# Reading an antibody interface on the BRDT bromodomain

A tryptophan on a helix, with a proline beside it, is the landmark of this site on the bromodomain of human bromodomain testis-specific protein (BRDT). The binder is an antibody Fv with a heavy chain (HC) and a light chain (LC), each numbered sequentially rather than by an antibody scheme. All structures and outcomes here are computed, and none comes from an experiment.

Target sequence: RLTNQLQYLQKVVLKDLWKHSFSWPFQRPVDAVKLQLPDYYTIIKNPMDLNTIKKRLENKYYAKASECIEDFNTMFSNCYLYNKPGDDIVLMAQALEKLFMQKLSQM

Starting design: VH: QITLKESGPTLVKPTQTLTLTCTVSGFSHRIRGVHWIRQPPGKALEWLGVILSNGMVGYNAAFMSRLTITKDNSKNQVVLTMNNMDPVDTATYYCARFNPVLMAFDYWGQGTLVTVSS VL: DIQMTQSPSSLSASVGDRVTITCKASQDISSYLAWYQQKPGKAPKLLIYDASSRFTGVPDRFSGSGYGTDFTFTISSLQPEDIATYFCQQSLSLPLTFGQGTKLEIK

Computed backbone of the complex, before any changes:
Amino acid sequence: RLTNQLQYLQKVVLKDLWKHSFSWPFQRPVDAVKLQLPDYYTIIKNPMDLNTIKKRLENKYYAKASECIEDFNTMFSNCYLYNKPGDDIVLMAQALEKLFMQKLSQM
Amino acid sequence: QITLKESGPTLVKPTQTLTLTCTVSGFSHRIRGVHWIRQPPGKALEWLGVILSNGMVGYNAAFMSRLTITKDNSKNQVVLTMNNMDPVDTATYYCARFNPVLMAFDYWGQGTLVTVSS
Amino acid sequence: DIQMTQSPSSLSASVGDRVTITCKASQDISSYLAWYQQKPGKAPKLLIYDASSRFTGVPDRFSGSGYGTDFTFTISSLQPEDIATYFCQQSLSLPLTFGQGTKLEIK
């Protein structure tokens, strides 16, 4: 079930974030084994990534836009919680979050 | 004072594997990612890939089947490995720091010319 | 991939002249555009980021403008030390791509 707001999140917001040069670390779930992050799932209770959001939008998983916005915010918050201030991944997430908020304000 | 310096062989034969090392100082590359960029003679710069402080690696799809980027945090080194070199891979190879706030490369190594010929 | 096309490929100008170089992106890159100066045998130096912002220590005679696909780099009064190749670079999406450069000479 897609509303006008969910269509905007899919066709504008996700599209623009996905093409951004900082999005590639967020385009798939964190692979804690490959990255050697044994504490990742102890610290991060609700993993989230852009591909999961994409699939949820494509499969009409969301009933309303706020549910999708919550998933975007979870993705950013996970990055800030697990990593240290000033890490390159945190700076990249901050840039993506700024773009997200800018696009969201136009909704 | 931030510096990056490329080192490795200057002559490689076709089909051989190139290994280049970027030694960094004056900043922790654990916090900011290091990129590899090359410039063939008389041509535009080509972005090759990036390694982040957490070990994630992004590659240019055109090269990703031949590229490996790794790092050794204890030595402040980032290593580029490129398999199956060809004369068209002759280029000056740079490592550089990308500033995520500026969205631009603010510090570059001096570059090292790698010639691929028989 | 986003192609960056510069013109002219070379130009010759006198000290004191106003020099203008253009860069065209194959698709909309917003303001995600940087300009670099590269002297023979040397690494590039950043001059302009975000299309129009001067990097620290860059003289006022260097400026940039544009948005979307069409961008302009200007040297307001050419100095002898400005002999170099100038090129643009987009940072909107991966792979990061560069213009082919404009070789600037003093006549």

Each variant is made from, and compared with, the best design so far, called the template.

## HC L52R + HC N54M

Problem: What follows when CDR-H2 receives an arginine and a methionine?

Solution: Predicted affinity decreases sharply. HC Leu52 lies against target Trp24, Pro25, Asp88 and Met92, while HC Asn54 only grazes the target. The variant cannot be placed reliably, so its contacts are unknown, but a charge plausibly suits this largely nonpolar patch poorly.

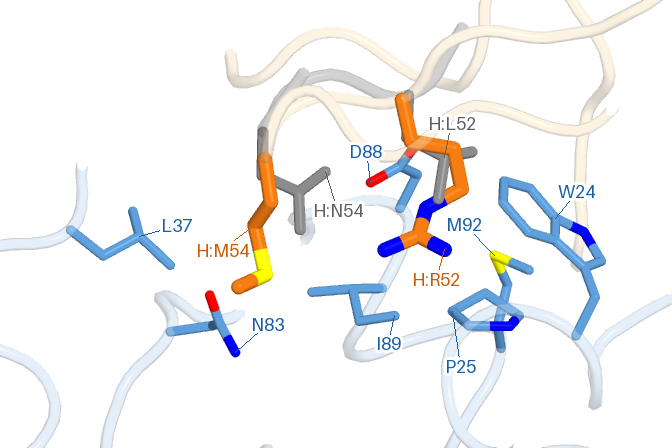
HC L52R + HC N54M, with old side chains gray, new ones orange and target residues, including Trp24, Pro25, Asp88 and Met92, blue. In every panel, a dashed line is a polar contact in that particular model; a bond that most other predictions lack is treated as absent in the text.

## HC R32Y + HC V57W

Problem: How do these aromatics fare in CDR-H1 and CDR-H2?

Solution: The pair is expected to hurt. HC Trp57 reaches target Lys34, but HC Tyr32 gives up the arginine's faint contact with target Asp88. HC Gly33 also loses its backbone hydrogen bond to that aspartate, and CDR-H3 packing thins, which may outweigh hydrogen bonds gained elsewhere.

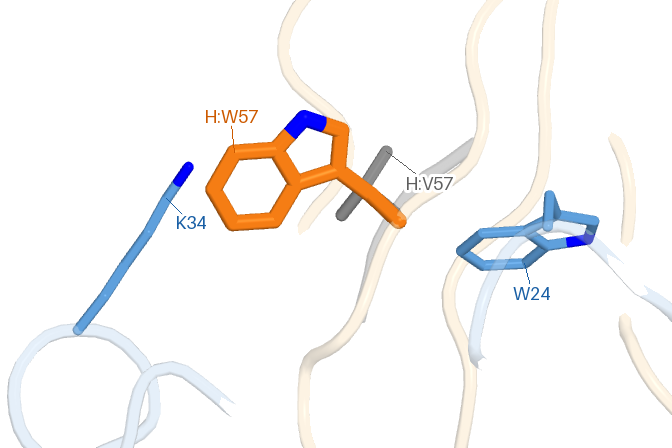
HC V57W with target Trp24 and Lys34.

## HC I31Y

Problem: Does tyrosine at this CDR-H1 position matter?

Solution: It is predicted to be neutral, and the template stays. HC Ile31 has no lasting contact, whereas the tyrosine's backbone hydrogen-bonds to that of target Asp88. This bond alone is apparently not enough.

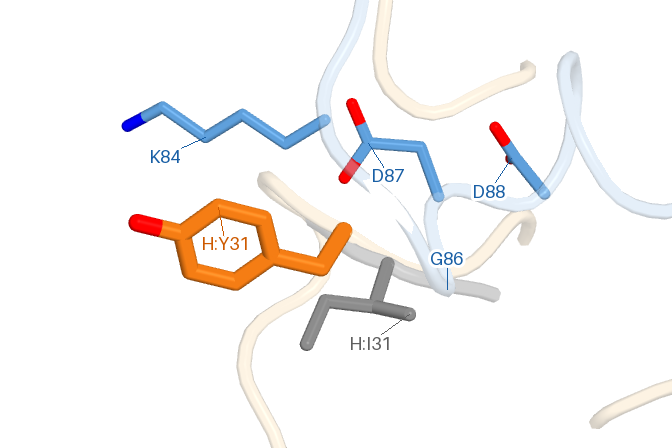
HC I31Y with target Gly86, Asp87 and Asp88.

## HC I31T + LC L92A

Problem: What do smaller side chains do in CDR-H1 and CDR-L3?

Solution: Predicted affinity increases, and this variant becomes the template. HC Thr31 bonds backbone to backbone with target Asp88, while HC Pro100 and Val101 gain packing on target Asp88 and Leu91, respectively. LC Ala92 keeps the leucine's backbone bond to target Ser21. This comparison alone cannot divide the credit.

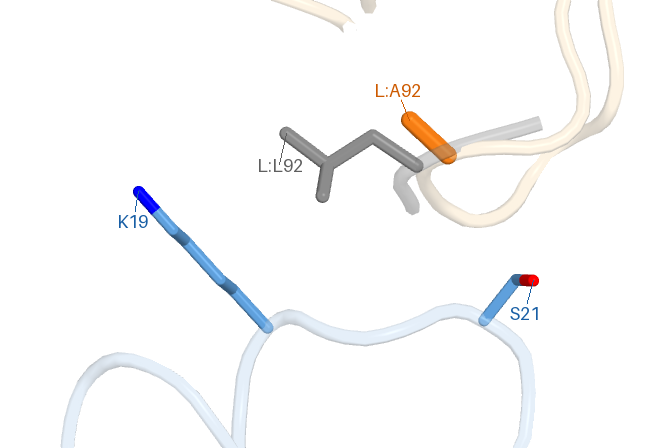
LC L92A with target Lys19 and Ser21.

## HC V57T + LC A92Y

Problem: What comes of threonine in CDR-H2 with tyrosine in CDR-L3?

Solution: The combination is predicted to be deleterious. HC Thr57 skims target Trp24 as valine does, and LC Tyr92 keeps the bond to target Ser21 while adding packing on Lys19. These contacts do not explain the decline.

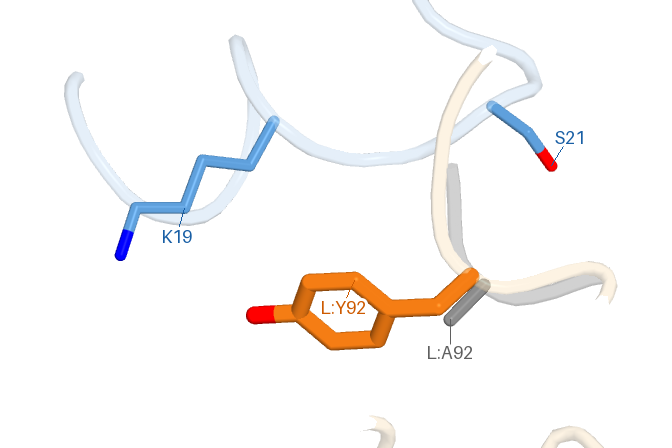
LC A92Y with target Lys19 and Ser21.

## LC A92L

Problem: What happens when leucine returns to CDR-L3?

Solution: Predicted affinity is essentially unchanged, so alanine stays. Both residues hold target Ser21 through the backbone, which needs no particular side chain. This points to HC I31T as the main source of the earlier gain.

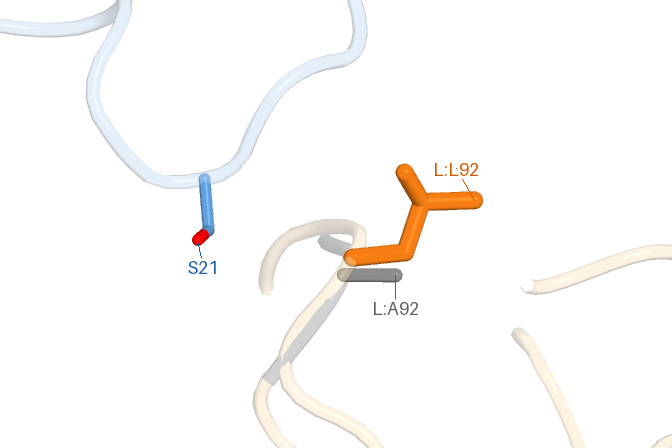
LC A92L with target Ser21.

## HC L52F + HC S53N

Problem: How does CDR-H2 respond when two neighbors grow?

Solution: Predicted affinity decreases slightly. HC Phe52 keeps the leucine's partners and adds target Ile89, but HC Asn53 loses both hydrogen bonds that serine makes to target Asp88. The extra packing may not quite repay that loss.

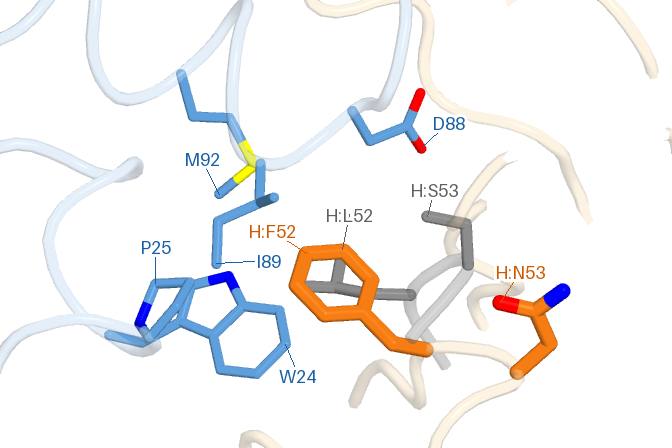
HC L52F + HC S53N with target Trp24, Pro25, Asp88, Ile89 and Met92.

## HC R32D + HC V57Y

Problem: What does a CDR-H1 charge reversal do alongside a CDR-H2 tyrosine?

Solution: Together they are predicted to be damaging. HC Tyr57 packs against and hydrogen-bonds to target Lys34, but HC Asp32 loses the arginine's bond to the target Gly86 backbone, and CDR-H3 sheds contacts. A carboxylate may also be unwelcome near target Asp87 and Asp88.

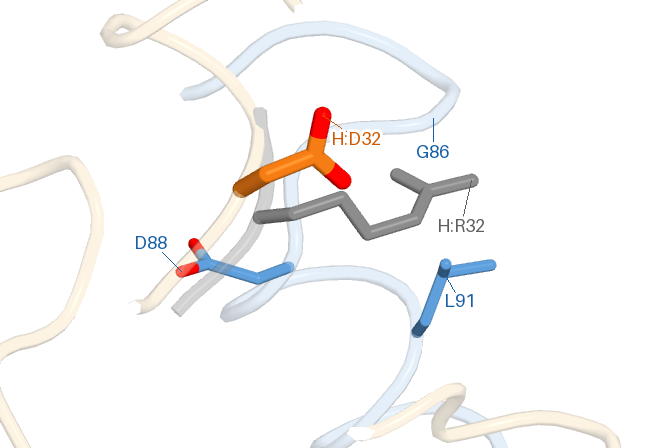
HC R32D with target Gly86, Asp88 and Leu91.

## HC R32Y + HC M56W

Problem: What if rings replace two flexible side chains?

Solution: Predicted affinity decreases. HC Trp56 retains the methionine's contacts with target Trp24, Pro25 and Leu35 and adds Val30. However, HC Tyr32 lacks the bond to target Gly86, and CDR-H3 again loses packing on target Asp88 and Leu91. Removing the arginine is a recurring suspect, though it is not tested alone.

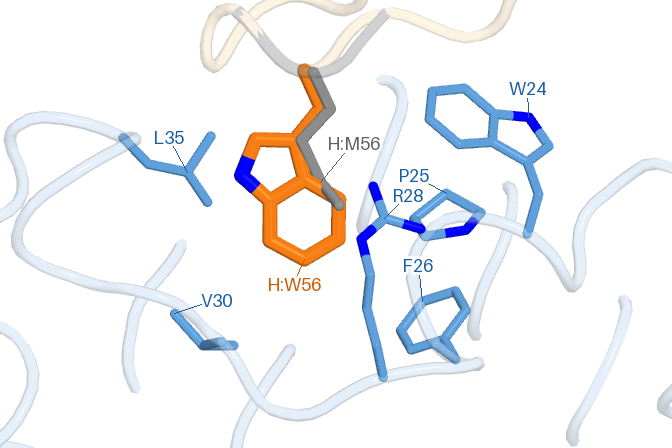
HC M56W with target Trp24, Pro25, Val30 and Leu35.

## HC F98L + HC M103I

Problem: How do branched aliphatic residues perform in CDR-H3?

Solution: They are expected to hurt slightly. Both positions still touch target Phe22, but HC Thr31 and Arg32 lose their bonds to the target backbone at Asp88 and Gly86. Reshaping CDR-H3 may shift how the adjacent loop sits.

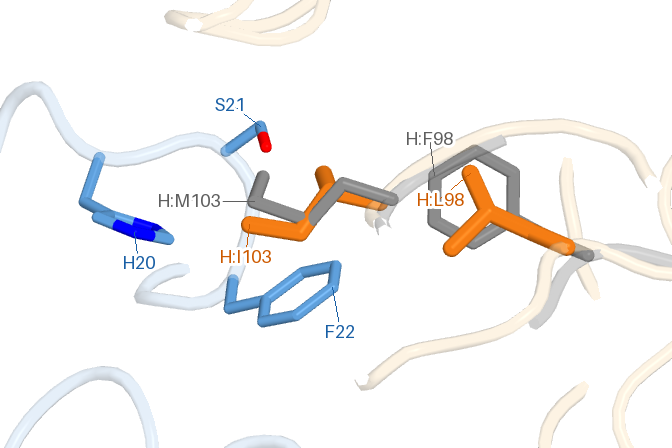
HC F98L + HC M103I with target His20, Ser21 and Phe22.

## HC L52H + HC M56W

Problem: What is the effect of histidine and tryptophan in CDR-H2?

Solution: The pair is predicted to be severely damaging. HC His52 hydrogen-bonds to target Asp88 and still meets Met92, but abandons Trp24 and Pro25. HC Val50 also leaves target Trp24, although HC Trp56 spreads across a wider surface than methionine. A polar ring seems a poor substitute for leucine's hydrophobic fit.

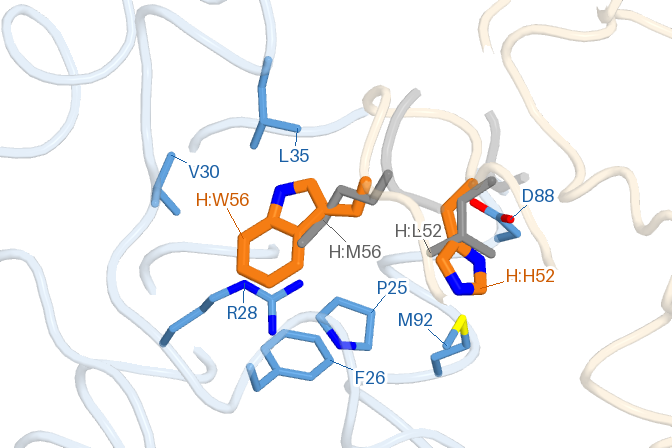
HC L52H + HC M56W with target Pro25, Phe26, Leu35, Asp88 and Met92.

## HC V57T + LC S53T

Problem: What do threonines in CDR-H2 and CDR-L2 change?

Solution: They are predicted to be tolerated, without displacing the template. HC residue 57 still just brushes target Trp24, and LC residue 53 has no stable contact either way. By inference, LC Tyr92 is the likelier cause of the decline with HC V57T + LC A92Y.

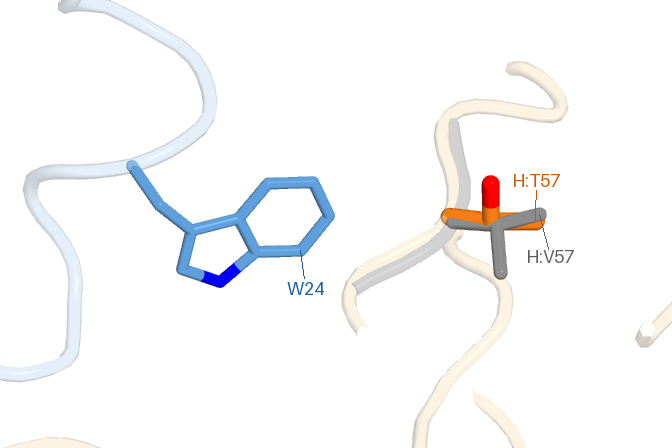
HC V57T with target Trp24.

## HC S53M + HC P100H

Problem: How does the interface take methionine in CDR-H2 and histidine in CDR-H3?

Solution: The exchange is predicted to be neutral and is not kept. HC Met53 loses serine's side-chain bond to target Asp88 but preserves the backbone one and leans on Asp87. HC His100 covers the same target residues as proline: Phe22, Asp88, Leu91 and Met92. Two CDR-H1 hydrogen bonds disappear while LC Ser93 gains one to target Lys19, so gains and losses may cancel.

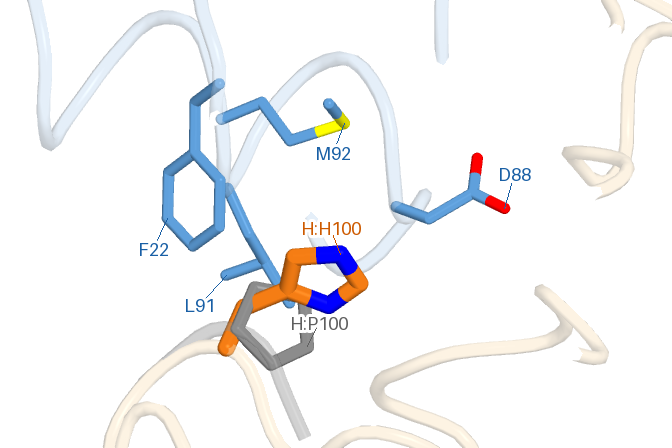
HC P100H with target Phe22, Asp88, Leu91 and Met92.

## HC R30K + HC G33R

Problem: What does extra positive charge in CDR-H1 do opposite the target's aspartates?

Solution: Predicted affinity decreases steeply. HC Arg33 forms a salt bridge with target Asp88, but the glycine's backbone bond vanishes, as do the bonds from HC Thr31 and Arg32. HC Lys30 loses only a marginal contact with target Asp87. A bulky residue in place of glycine probably disrupts the loop's close approach.

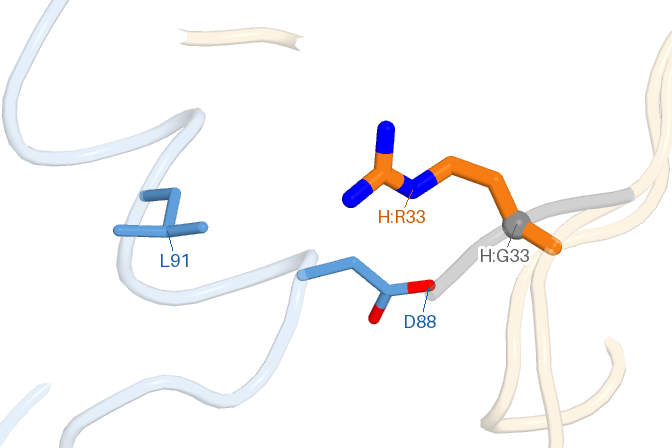
HC G33R with target Asp88 and Leu91.

## HC T31S + HC G58K

Problem: What results from trimming a CDR-H1 methyl group and adding a CDR-H2 lysine?

Solution: The pair is predicted to be slightly beneficial and enters the template. HC Ser31 keeps the backbone bond to target Asp88 and now rests against Asp87. HC Lys58 lies on target Trp24, which glycine hardly reaches, perhaps using its methylene chain against the ring. Either mutation could contribute.

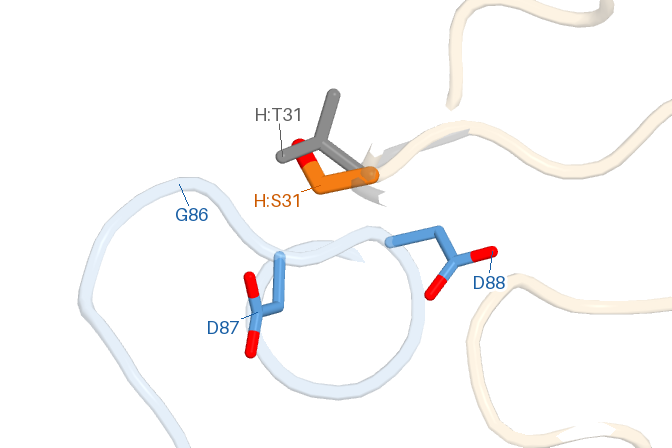
HC T31S with target Gly86, Asp87 and Asp88.

## HC R32I + HC V50M

Problem: How do these nonpolar replacements in CDR-H1 and CDR-H2 fare?

Solution: They are predicted to be mildly deleterious. HC Met50 contacts target Trp24 as valine does, while HC Ile32 trades the bond to target Gly86 for packing on Asp88. HC Met103 also leaves target His20. Isoleucine may suit the acidic surroundings less well than arginine.

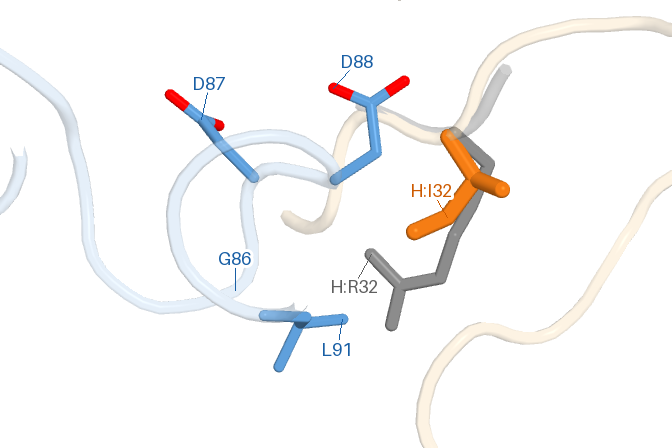
HC R32I with target Gly86, Asp87, Asp88 and Leu91.

## HC H29L

Problem: What does leucine do in place of this CDR-H1 histidine?

Solution: It is predicted to be advantageous and is carried forward. Neither residue has a persistent target contact, yet HC Ser31 gains a hydrogen bond to target Asp87, and HC Arg32 and Pro100 settle against target Asp88. The effect seems indirect, possibly through the shape of the loop.

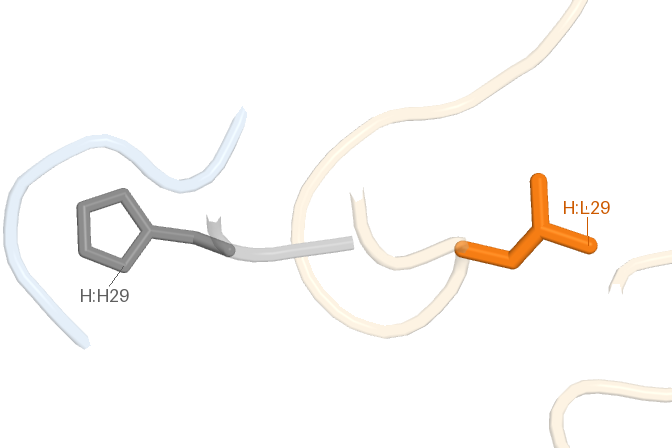
HC H29L, with the old binder laid onto the new pose and no target residue near enough to draw.

## HC V57T + LC A92D

Problem: What happens with threonine in CDR-H2 and an acid in CDR-L3?

Solution: Predicted affinity holds about level, and the template stands. HC Thr57 remains at the fringe of target Trp24. LC Asp92 keeps the backbone bond to target Ser21, like every residue tried there, although LC Leu94 loses its contact with that serine.

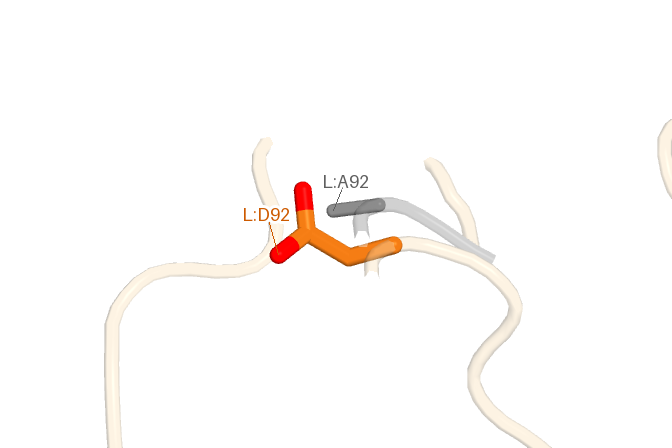
LC A92D, with no target residue near enough to draw.

## The resulting design

The best design overall carries HC H29L + HC I31S + HC G58K + LC L92A. Its predicted affinity is far higher than that of the start, and its interface is modelled with confidence.

Final sequence: VH: QITLKESGPTLVKPTQTLTLTCTVSGFSLRSRGVHWIRQPPGKALEWLGVILSNGMVKYNAAFMSRLTITKDNSKNQVVLTMNNMDPVDTATYYCARFNPVLMAFDYWGQGTLVTVSS VL: DIQMTQSPSSLSASVGDRVTITCKASQDISSYLAWYQQKPGKAPKLLIYDASSRFTGVPDRFSGSGYGTDFTFTISSLQPEDIATYFCQQSASLPLTFGQGTKLEIK

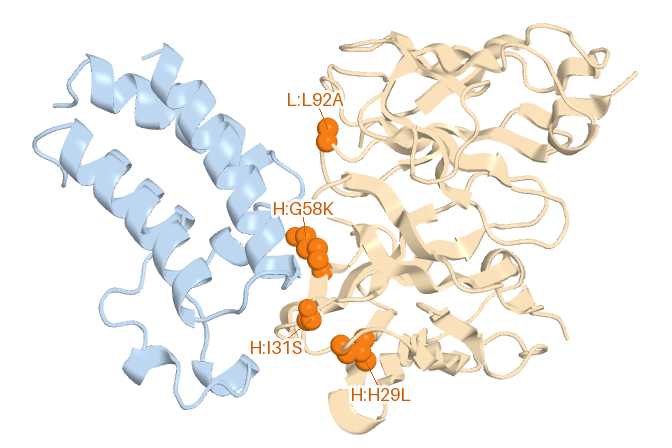
The whole final complex, with the target pale blue, the binder pale orange and side chains that differ from the start as orange spheres.

## What this target wants from a binder

Around target Asp87 and Asp88, the predictions favor close hydrogen bonding, much of it through backbone. That means a small hydroxyl-bearing residue at HC 31, arginine at HC 32 and glycine at HC 33, with HC Leu29 apparently helping indirectly. HC Ser53 adds two bonds, though a methionine variant that keeps the backbone one is tolerated.

Around target Trp24 and Pro25, they favor nonpolar packing from HC Val50, Leu52 and Met56, joined by HC Lys58. HC Phe98, Pro100 and Met103 cover target Phe22, while the backbones of LC 91 and 92 hold target Ser21. Alanine, leucine and aspartate all appear acceptable at LC 92.

The predictions disfavor variants with a polar or charged residue at HC 52, bulk at HC 33, a replacement for HC Arg32 or tyrosine at LC 92, although each warning rests on paired mutations. A new salt bridge or a larger aromatic contact is not expected to help when it comes at the cost of the existing fit.